Engineer: A phenylalanine sits beside a cluster of glutamates at this site on the target, a DUF736 domain-containing protein. The binder is a nanobody.

The target sequence is: MAQIGTFTVKNGTYTGTIRTMTINVKAQLVPNKDKGSDGAPHFRLYAGGAELGAAWRQDSKDGETPYLAVRLDDPSFAAPVRAAFFENENEGTGVLVWNRPKAG

The starting nanobody is: EVQLLESGGGLVQPGGSLRLSCAASGFAVSESRMSWVRQAPGKGPEWVSGIGAVKGKTYYADSVQGRFTISRDNSKNTLYLQMNSLRAEDTAVYYCARQRLVYSQRTGKPRTSVSRGQGTLVTVSS

A model of the two together, with the target as the first chain:
Amino acid sequence: MAQIGTFTVKNGTYTGTIRTMTINVKAQLVPNKDKGSDGAPHFRLYAGGAELGAAWRQDSKDGETPYLAVRLDDPSFAAPVRAAFFENENEGTGVLVWNRPKAG
Amino acid sequence: EVQLLESGGGLVQPGGSLRLSCAASGFAVSESRMSWVRQAPGKGPEWVSGIGAVKGKTYYADSVQGRFTISRDNSKNTLYLQMNSLRAEDTAVYYCARQRLVYSQRTGKPRTSVSRGQGTLVTVSS
């Protein structure tokens, strides 16, 4: 896993940065209060007011402990970037981590 | 600050019922895997029941299946355990537990973290 972002939380909103070789933005994960549908994301991800992506609570591989699955997408990307958000042991902080998709 | 406060324990006769409550603060019960764990005197901890965060699916140990019901009330941020048909072997301190994945900077991988409250004593005796 590669750590591509760090965030702190206040009132359910995560604020931080996403940094890779080609992405360097301040970003926010904002709770999605406007939608209650089954497929709607639990958070929307913004960079400077522009929506860069979204996040969904999903169960881990074991199916018991949830995490946030994050999707970033922008017209400049060759493909959507999939990442996971985990809290740190310290309350109020978390990290965005990326895995290279598994090749068959 | 994350806090879990169990209540509702007491002395009850065999065959009786109790409802345990766990008031949570500092997080939403709907966002974490929540569980009840018990520890009888002189024994190790025993997992009793759990409720998943995303789908809210409920799980029970074989020893309590059909007698206990886990539930939550998201508006009150409270987890419950309804215990029916109680037996002497159900005597224990009951703990509410929050389970989440946290990132380990040491290993570069997520790991399970468990937080528990102070517990509430249930005694089943004639």
């Amino acid at each position: 896993m590669a750590q591509i972002g760090t965030f702190t939380v206040k009132n359910g909103t995560y604020t931080g940065t996403i940094r890779t070789m080609t992405i360097n933005v301040k970003a926010q994960l904002v709770p999605n209060k406007d939608k209650g549908s089954d497929g709607a994301p639990h958070f929307r991800l913004y960079a400077g007011g522009a929506e860069l992506g979204a996040a969904w609570r999903q169960d881990s591989k074991d199916g018991e402990t949830p995490y946030l699955a994050v999707r970033l997408d922008d017209p400049s990307f060759a493909a959507p970037v999939r990442a996971a958000f985990f809290e740190n042991e310290n309350e109020g902080t978390g990290v965005l981590v990326w895995n290279r998709p598994k090749a068959g | 600050e994350v806090q879990l406060l169990e209540s509702g324990g007491g002395l009850v006769q065999p065959g009786g019922s109790l409802r345990l409550s766990c008031a949570a603060s500092g997080f939403a019960v709907s966002e974490s895997r929540m569980s009840w764990v018990r520890q009888a005197p002189g024994k190790g901890p025993e997992w009793v029941s759990g409720i998943g965060a995303v789908k809210g699916k409920t799980y029970y140990a074989d020893s309590v299946q059909g007698r206990f019901t886990i539930s939550r009330d998201n508006s009150k941020n409270t987890l419950y355990l309804q215990m029916n048909s109680l037996r002497a072997e159900d005597t224990a301190v009951y703990y509410c537990a929050r389970q989440r994945l946290v990132y380990s900077q040491r290993t570069g991988k997520p790991r399970t973290s468990v937080s528990r409250g102070q517990g509430t004593l249930v005694t089943v005796s004639s």

How do they meet?

Analyst: All the structures and outcomes here are computed predictions, and none comes from an assay. Numbering runs sequentially along each chain, with no antibody scheme.

In the binder's CDR3 loop, Leu101, Tyr103 and Pro110 gather around that phenylalanine, target Phe86. Binder Arg98, Arg100 and Arg111 form salt bridges with the target's acidic patch of Glu87, Glu89 and Glu91. CDR1 and CDR2 meet the target stretch from Arg57 to Pro66. This nanobody is our first baseline, the best design so far, from which each mutant is made and against which it is judged.

Engineer: What does Gln99 to Glu do in CDR3?

Analyst: Predicted binding is about the same. The glutamine hydrogen-bonds to target Thr65, while glutamate only grazes it, suggesting that this bond contributes little. The baseline stays.

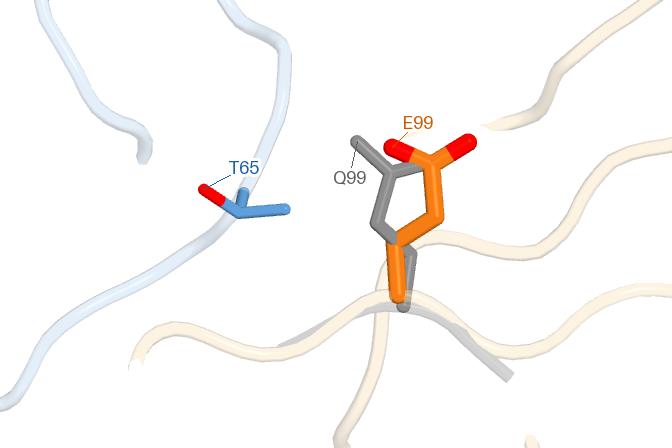
Gln99 to Glu beside target Thr65, with the old side chain gray, the new one orange and the target blue. These views use one predicted model apiece and draw its polar contacts as dashes; the discussion ignores those that don't recur across predictions.

Engineer: And Glu31 to Asp in CDR1, with Gln99 to Ser and Arg111 to Lys?

Analyst: The mutant is predicted to bind much like the baseline, and is set aside. The shorter Asp31 loses the salt bridge to target Arg57, and Ser99 loses the bond to target Thr65. Lys111 preserves the positive charge and the bridge to target Glu89.

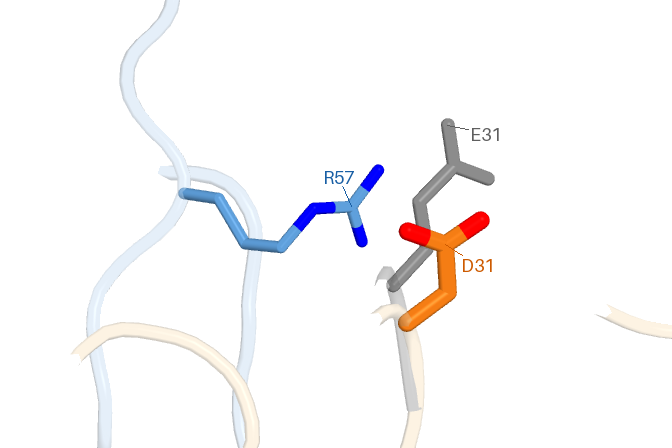
Glu31 to Asp beside target Arg57.

Engineer: What about Arg33 to Tyr in CDR1?

Analyst: It leaves predicted binding essentially level. Either side chain rests against target Glu64, so the ring finds no new partner here. The baseline keeps arginine.

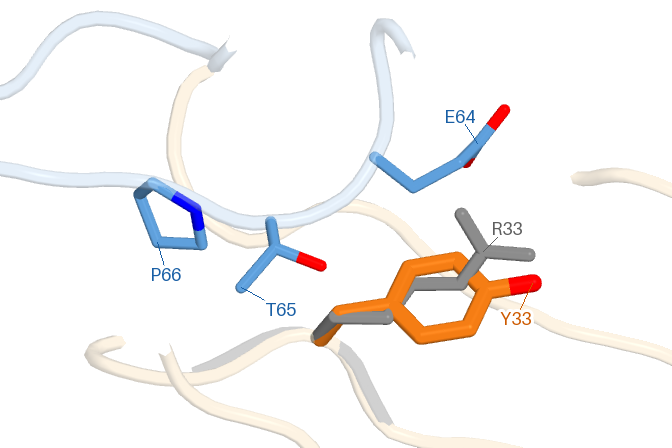
Arg33 to Tyr with target Glu64, Thr65 and Pro66.

Engineer: Suppose we combine Val54 to Pro in CDR2, Arg100 to Gln and Arg111 to Thr.

Analyst: That is predicted to weaken binding. In the baseline, Val54 lies along target Arg57, Gln58 and Asp59, Arg100 pairs with target Glu87 and Glu91, and Arg111 with target Glu89. The mutant has no reliable modelled placement. Removing positive charge opposite an acidic patch is a plausible cause, though proline could also distort CDR2.

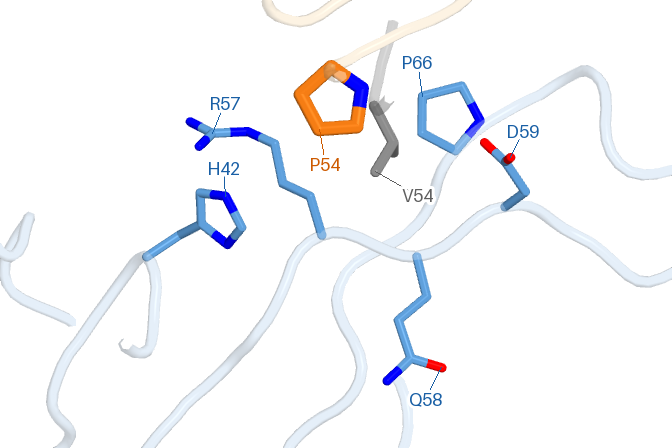
Val54 to Pro, overlaid on the baseline's pose, near target Arg57, Gln58 and Asp59.

Engineer: How about Arg33 to His, Arg100 to Lys and Tyr103 to Ser?

Analyst: This mutant is predicted to bind worse, and its contacts are uncertain. Serine is too small to replace the Tyr103 ring against target Phe86, Val95 and Val97. Lysine keeps the charge at 100 but lacks arginine's broad hydrogen-bonding group. Either change could matter, as could His33.

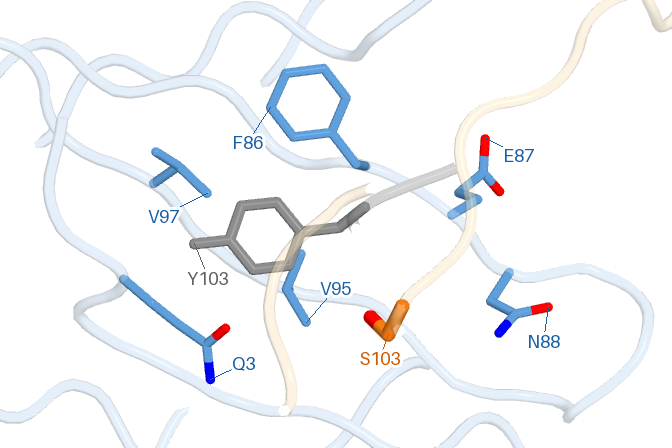
Tyr103 to Ser with target Phe86, Val95 and Val97.

Engineer: And Val54 to Arg with Arg100 to Asn?

Analyst: Weaker binding is predicted, with no dependable arrangement of the complex. Neutral asparagine cannot form Arg100's salt bridges, and Arg54 would bring a positive charge near target Arg57. Both are possible reasons.

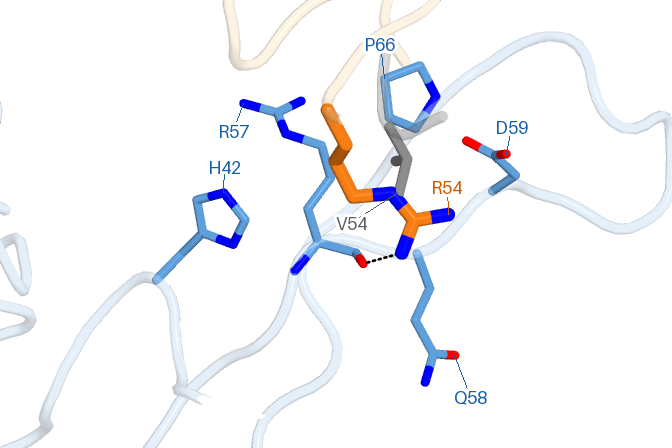
Val54 to Arg near target Arg57, Gln58 and Asp59.

Engineer: What happens with Ala53 to Trp in CDR2?

Analyst: Predicted binding hardly moves. Tryptophan keeps alanine's contact with target Pro66 and reaches target Arg57 and Tyr67, but binder Val54 loses touch with target Asp59. The gain and loss may cancel, and Ala53 stays.

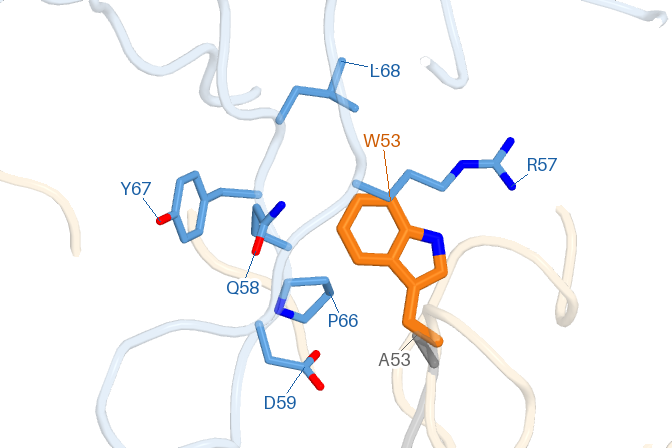
Ala53 to Trp among target Arg57, Pro66 and Tyr67.

Engineer: What of Tyr103 to Trp with Pro110 to Asn?

Analyst: The pair is predicted to bind about as well as the baseline, and is not kept. Trp103 retains the hydrophobic contacts and the backbone hydrogen bond to target Glu87. It also reaches target Met1, which Asn110 gives up while staying against target Phe86. A larger aromatic seems to fit.

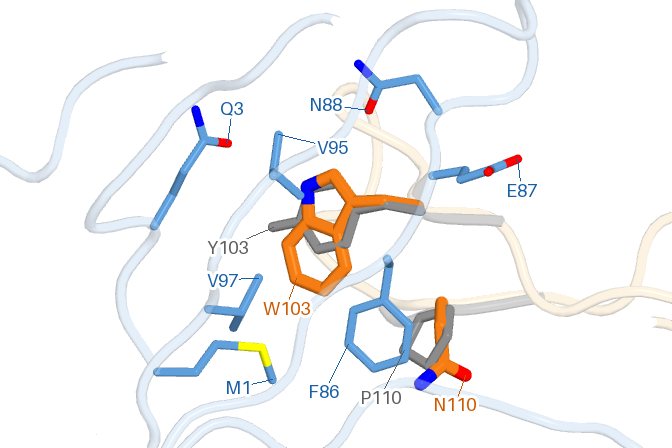
Tyr103 to Trp and Pro110 to Asn with target Met1, Phe86, Val95 and Val97.

Engineer: And Gln99 to His?

Analyst: No real change in binding is predicted, so the baseline stands. Histidine only brushes target Thr65, as glutamate and serine do, again suggesting that the glutamine's hydrogen bond is dispensable.

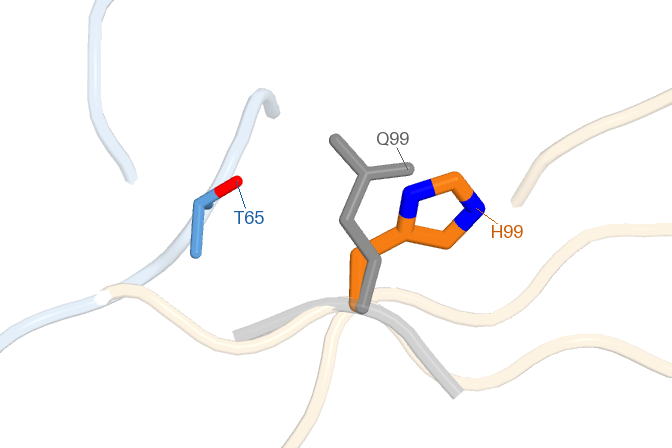
Gln99 to His beside target Thr65.

Engineer: How does Glu31 to Asp fare with Leu101 to Ala?

Analyst: It is roughly a tie in predicted binding, and neither mutation is adopted. This time Asp31 holds the salt bridge to target Arg57. Ala101 still touches target Phe86 but no longer target Thr65, so leucine's bulk appears unnecessary.

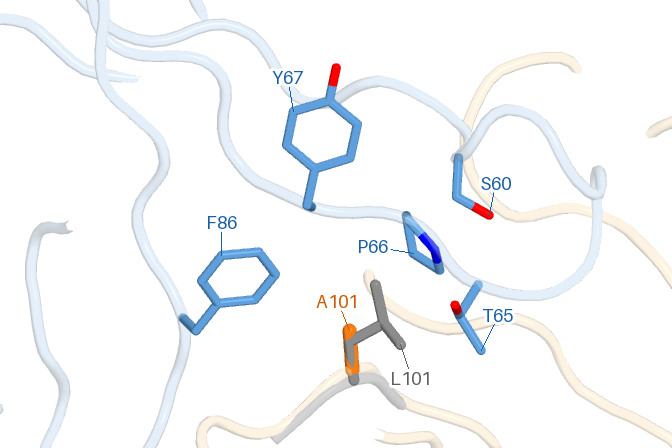
Leu101 to Ala with target Thr65, Pro66 and Phe86.

Engineer: What about Arg100 to Tyr with Leu101 to Arg?

Analyst: Together they are predicted to weaken binding, and no trustworthy pose emerges. Shifting the positive charge one position along may take it away from target Glu87 and Glu91 and force it into the packing around target Phe86.

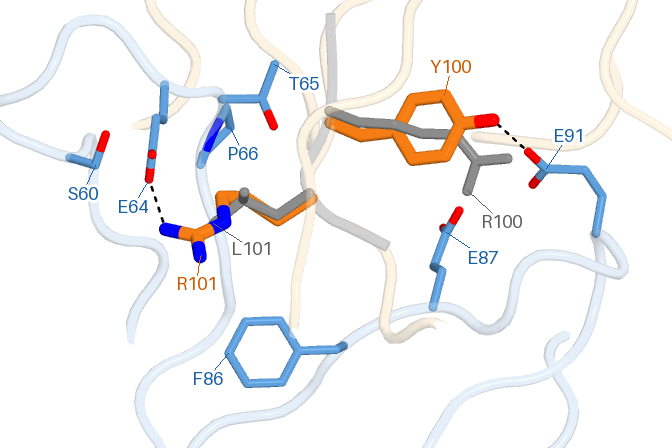
Arg100 to Tyr and Leu101 to Arg near target Phe86, Glu87 and Glu91.

Engineer: And Arg100 to His with Leu101 to Ile?

Analyst: The mutant is predicted to bind worse, with its placement unresolved. Isoleucine remains hydrophobic, whereas histidine is shorter than arginine and mostly neutral. Since position 101 tolerates alanine, lost salt bridges are the likelier explanation, though isoleucine's branching could contribute.

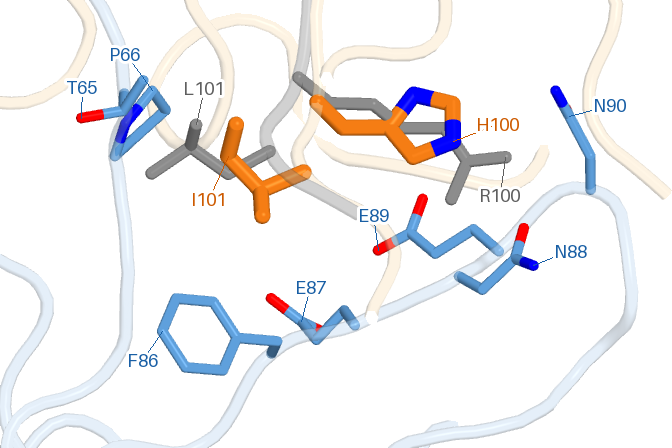
Arg100 to His and Leu101 to Ile near target Thr65, Phe86 and Glu87.

Engineer: What comes of Arg100 to Leu with Gln105 to Leu, both in CDR3?

Analyst: Predicted binding weakens. There is no firm pose to inspect, but leucines can supply neither Arg100's salt bridges nor Gln105's hydrogen bond to target Gln3. Every mutant lacking Arg100 fares worse, which points to that arginine, although each also carries other mutations.

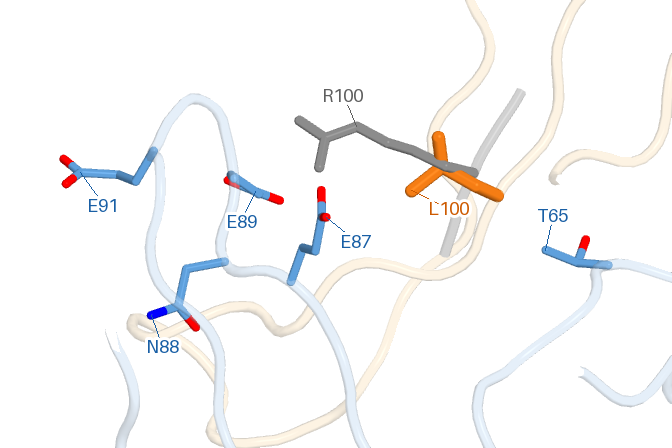
Arg100 to Leu with target Glu87, Glu89 and Glu91.

Engineer: How about Gly52 to Ser in CDR2, with Leu101 to Ala?

Analyst: This mutant is predicted to bind better and becomes the baseline. Glycine has no lasting contact, while serine's hydroxyl hydrogen-bonds to target Asp59. Ala101 keeps target Phe86 and drops target Thr65, as before. A small donor facing a carboxylate is a plausible source of the gain, but no mutant isolates Ser52.

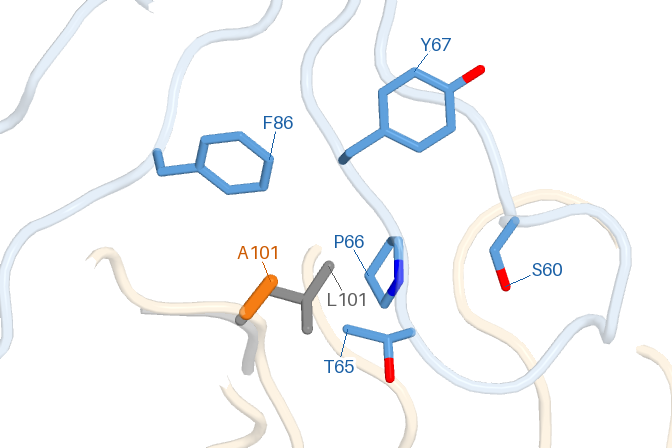
Leu101 to Ala near target Thr65, Pro66 and Phe86.

Engineer: From there, what do Ser32 to Leu in CDR1 and Gln105 to Met do?

Analyst: They are predicted to weaken binding greatly, leaving no credible pose. In the baseline, Ser32 just skims target Pro66, and Gln105 hydrogen-bonds to target Gln3 and Asn88. Leucine may crowd its surroundings, and methionine lacks the amide for those bonds. The two effects cannot be separated.

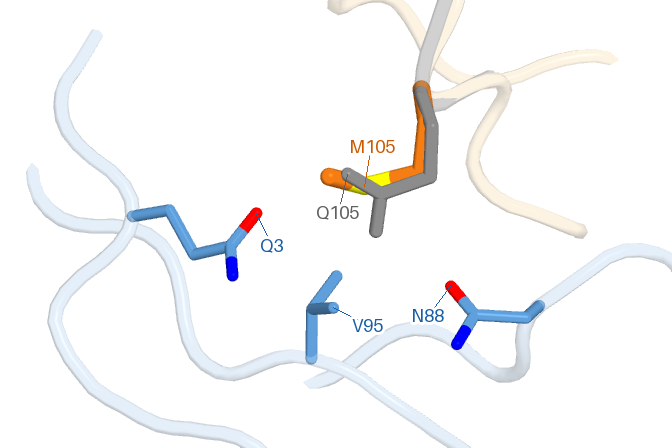
Gln105 to Met with target Gln3, Asn88 and Val95.

Engineer: What does Arg33 to Tyr do on this baseline?

Analyst: Here it is predicted to strengthen binding, and it is carried forward. The ring lies against target Gly63 as well as Glu64, and glycine's exposed backbone suits a flat side chain. Binder Ser52 also gains contact with target Gly63, while binder Gln99 and Tyr103 gain hydrogen bonds to the backbones of target Glu64 and Glu89, respectively. The same mutation is neutral in the starting design, so its benefit appears to depend on Ser52, Ala101 or both.

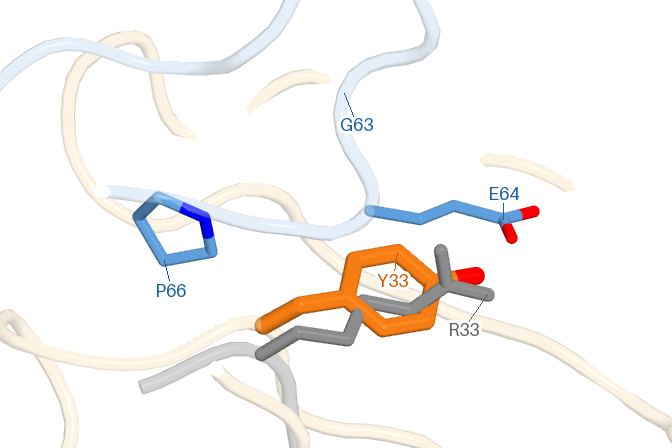
Arg33 to Tyr with target Gly63, Glu64 and Pro66.

Engineer: And Val29 to Phe in CDR1, with Gln99 to Gly and Lys109 to Arg in CDR3?

Analyst: The mutant is predicted to bind better, so all three enter the baseline. None of the new residues touches the target steadily, and Gln99's contacts with target Glu64 vanish. Elsewhere, binder Ser52 settles against target Asp59, and binder Tyr59 bonds to the backbone of target Lys61 and touches target Asp62. Binder Ala101, Tyr103 and Gln105 lose their links to target Phe86, Glu89 and Asn88, respectively. The loops may be resettling, but the contacts do not clearly explain the gain.

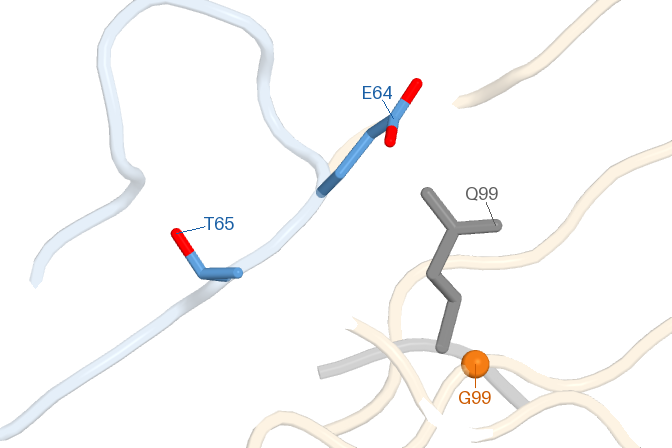
Gln99 to Gly beside target Glu64 and Thr65.

Engineer: What about Tyr33 to Trp with Tyr103 to Phe?

Analyst: That mutant is predicted to bind far worse, and cannot be placed with confidence. Tryptophan may be too bulky against target Gly63 and Glu64. Phenylalanine removes a hydroxyl, yet Tyr103 bonds to target Glu87 through its backbone, so the baseline's contacts show no obvious cost there. Neither mutation can be singled out.

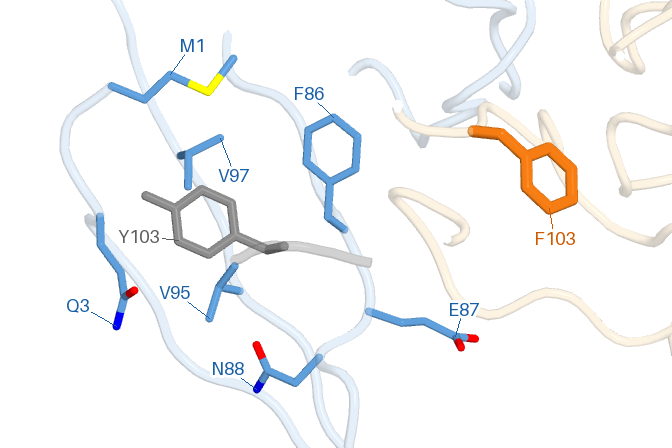
Tyr103 to Phe, overlaid on the baseline's pose, with target Glu87, Val95 and Val97.

Engineer: Which design is best overall?

Analyst: The one carrying Val29 to Phe, Arg33 to Tyr, Gly52 to Ser, Gln99 to Gly, Leu101 to Ala and Lys109 to Arg. It is predicted to bind far better than the start, with a confidently modelled interface.

Its sequence is: EVQLLESGGGLVQPGGSLRLSCAASGFAFSESYMSWVRQAPGKGPEWVSGISAVKGKTYYADSVQGRFTISRDNSKNTLYLQMNSLRAEDTAVYYCARGRAVYSQRTGRPRTSVSRGQGTLVTVSS

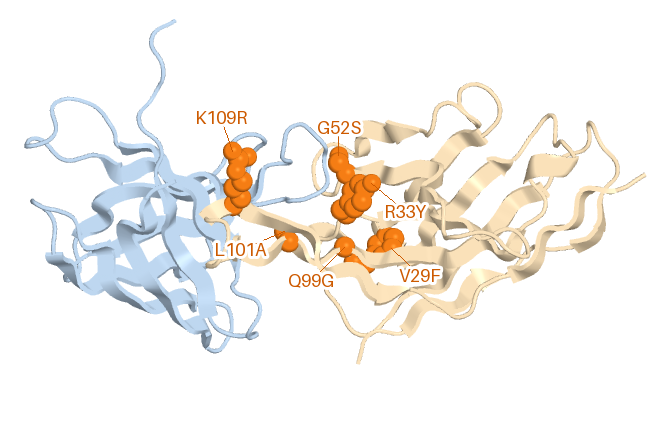
The whole final complex, with the target pale blue, the binder pale orange and side chains that differ from the start as orange spheres.

Engineer: So what does this target want from a binder?

Analyst: The predictions favor positive charge facing its acidic patch, with binder Arg100 at target Glu87 and binder Arg111, or perhaps lysine, at target Glu89. They favor tyrosine at binder position 103, covering target Val95 and Val97 while pairing backbones with target Glu87, though tryptophan is tolerated in one pairing. Nearby, binder Gln105 offers an amide to target Gln3, and binder Pro110 covers target Met1 and Phe86.

Across the site, they favor binder Ser52 donating a hydrogen bond to target Asp59, together with binder Tyr33 against target Gly63 and Glu64. Binder Val54 and Tyr59 line the same stretch, and binder Glu31 pairs with target Arg57, although that bridge seems dispensable. Small residues suffice at binder positions 99 and 101.

The predictions argue against replacing Arg100, shrinking Tyr103 to serine, making position 105 hydrophobic or combining Trp33 with Phe103, though each warning rests on mutants with several changes.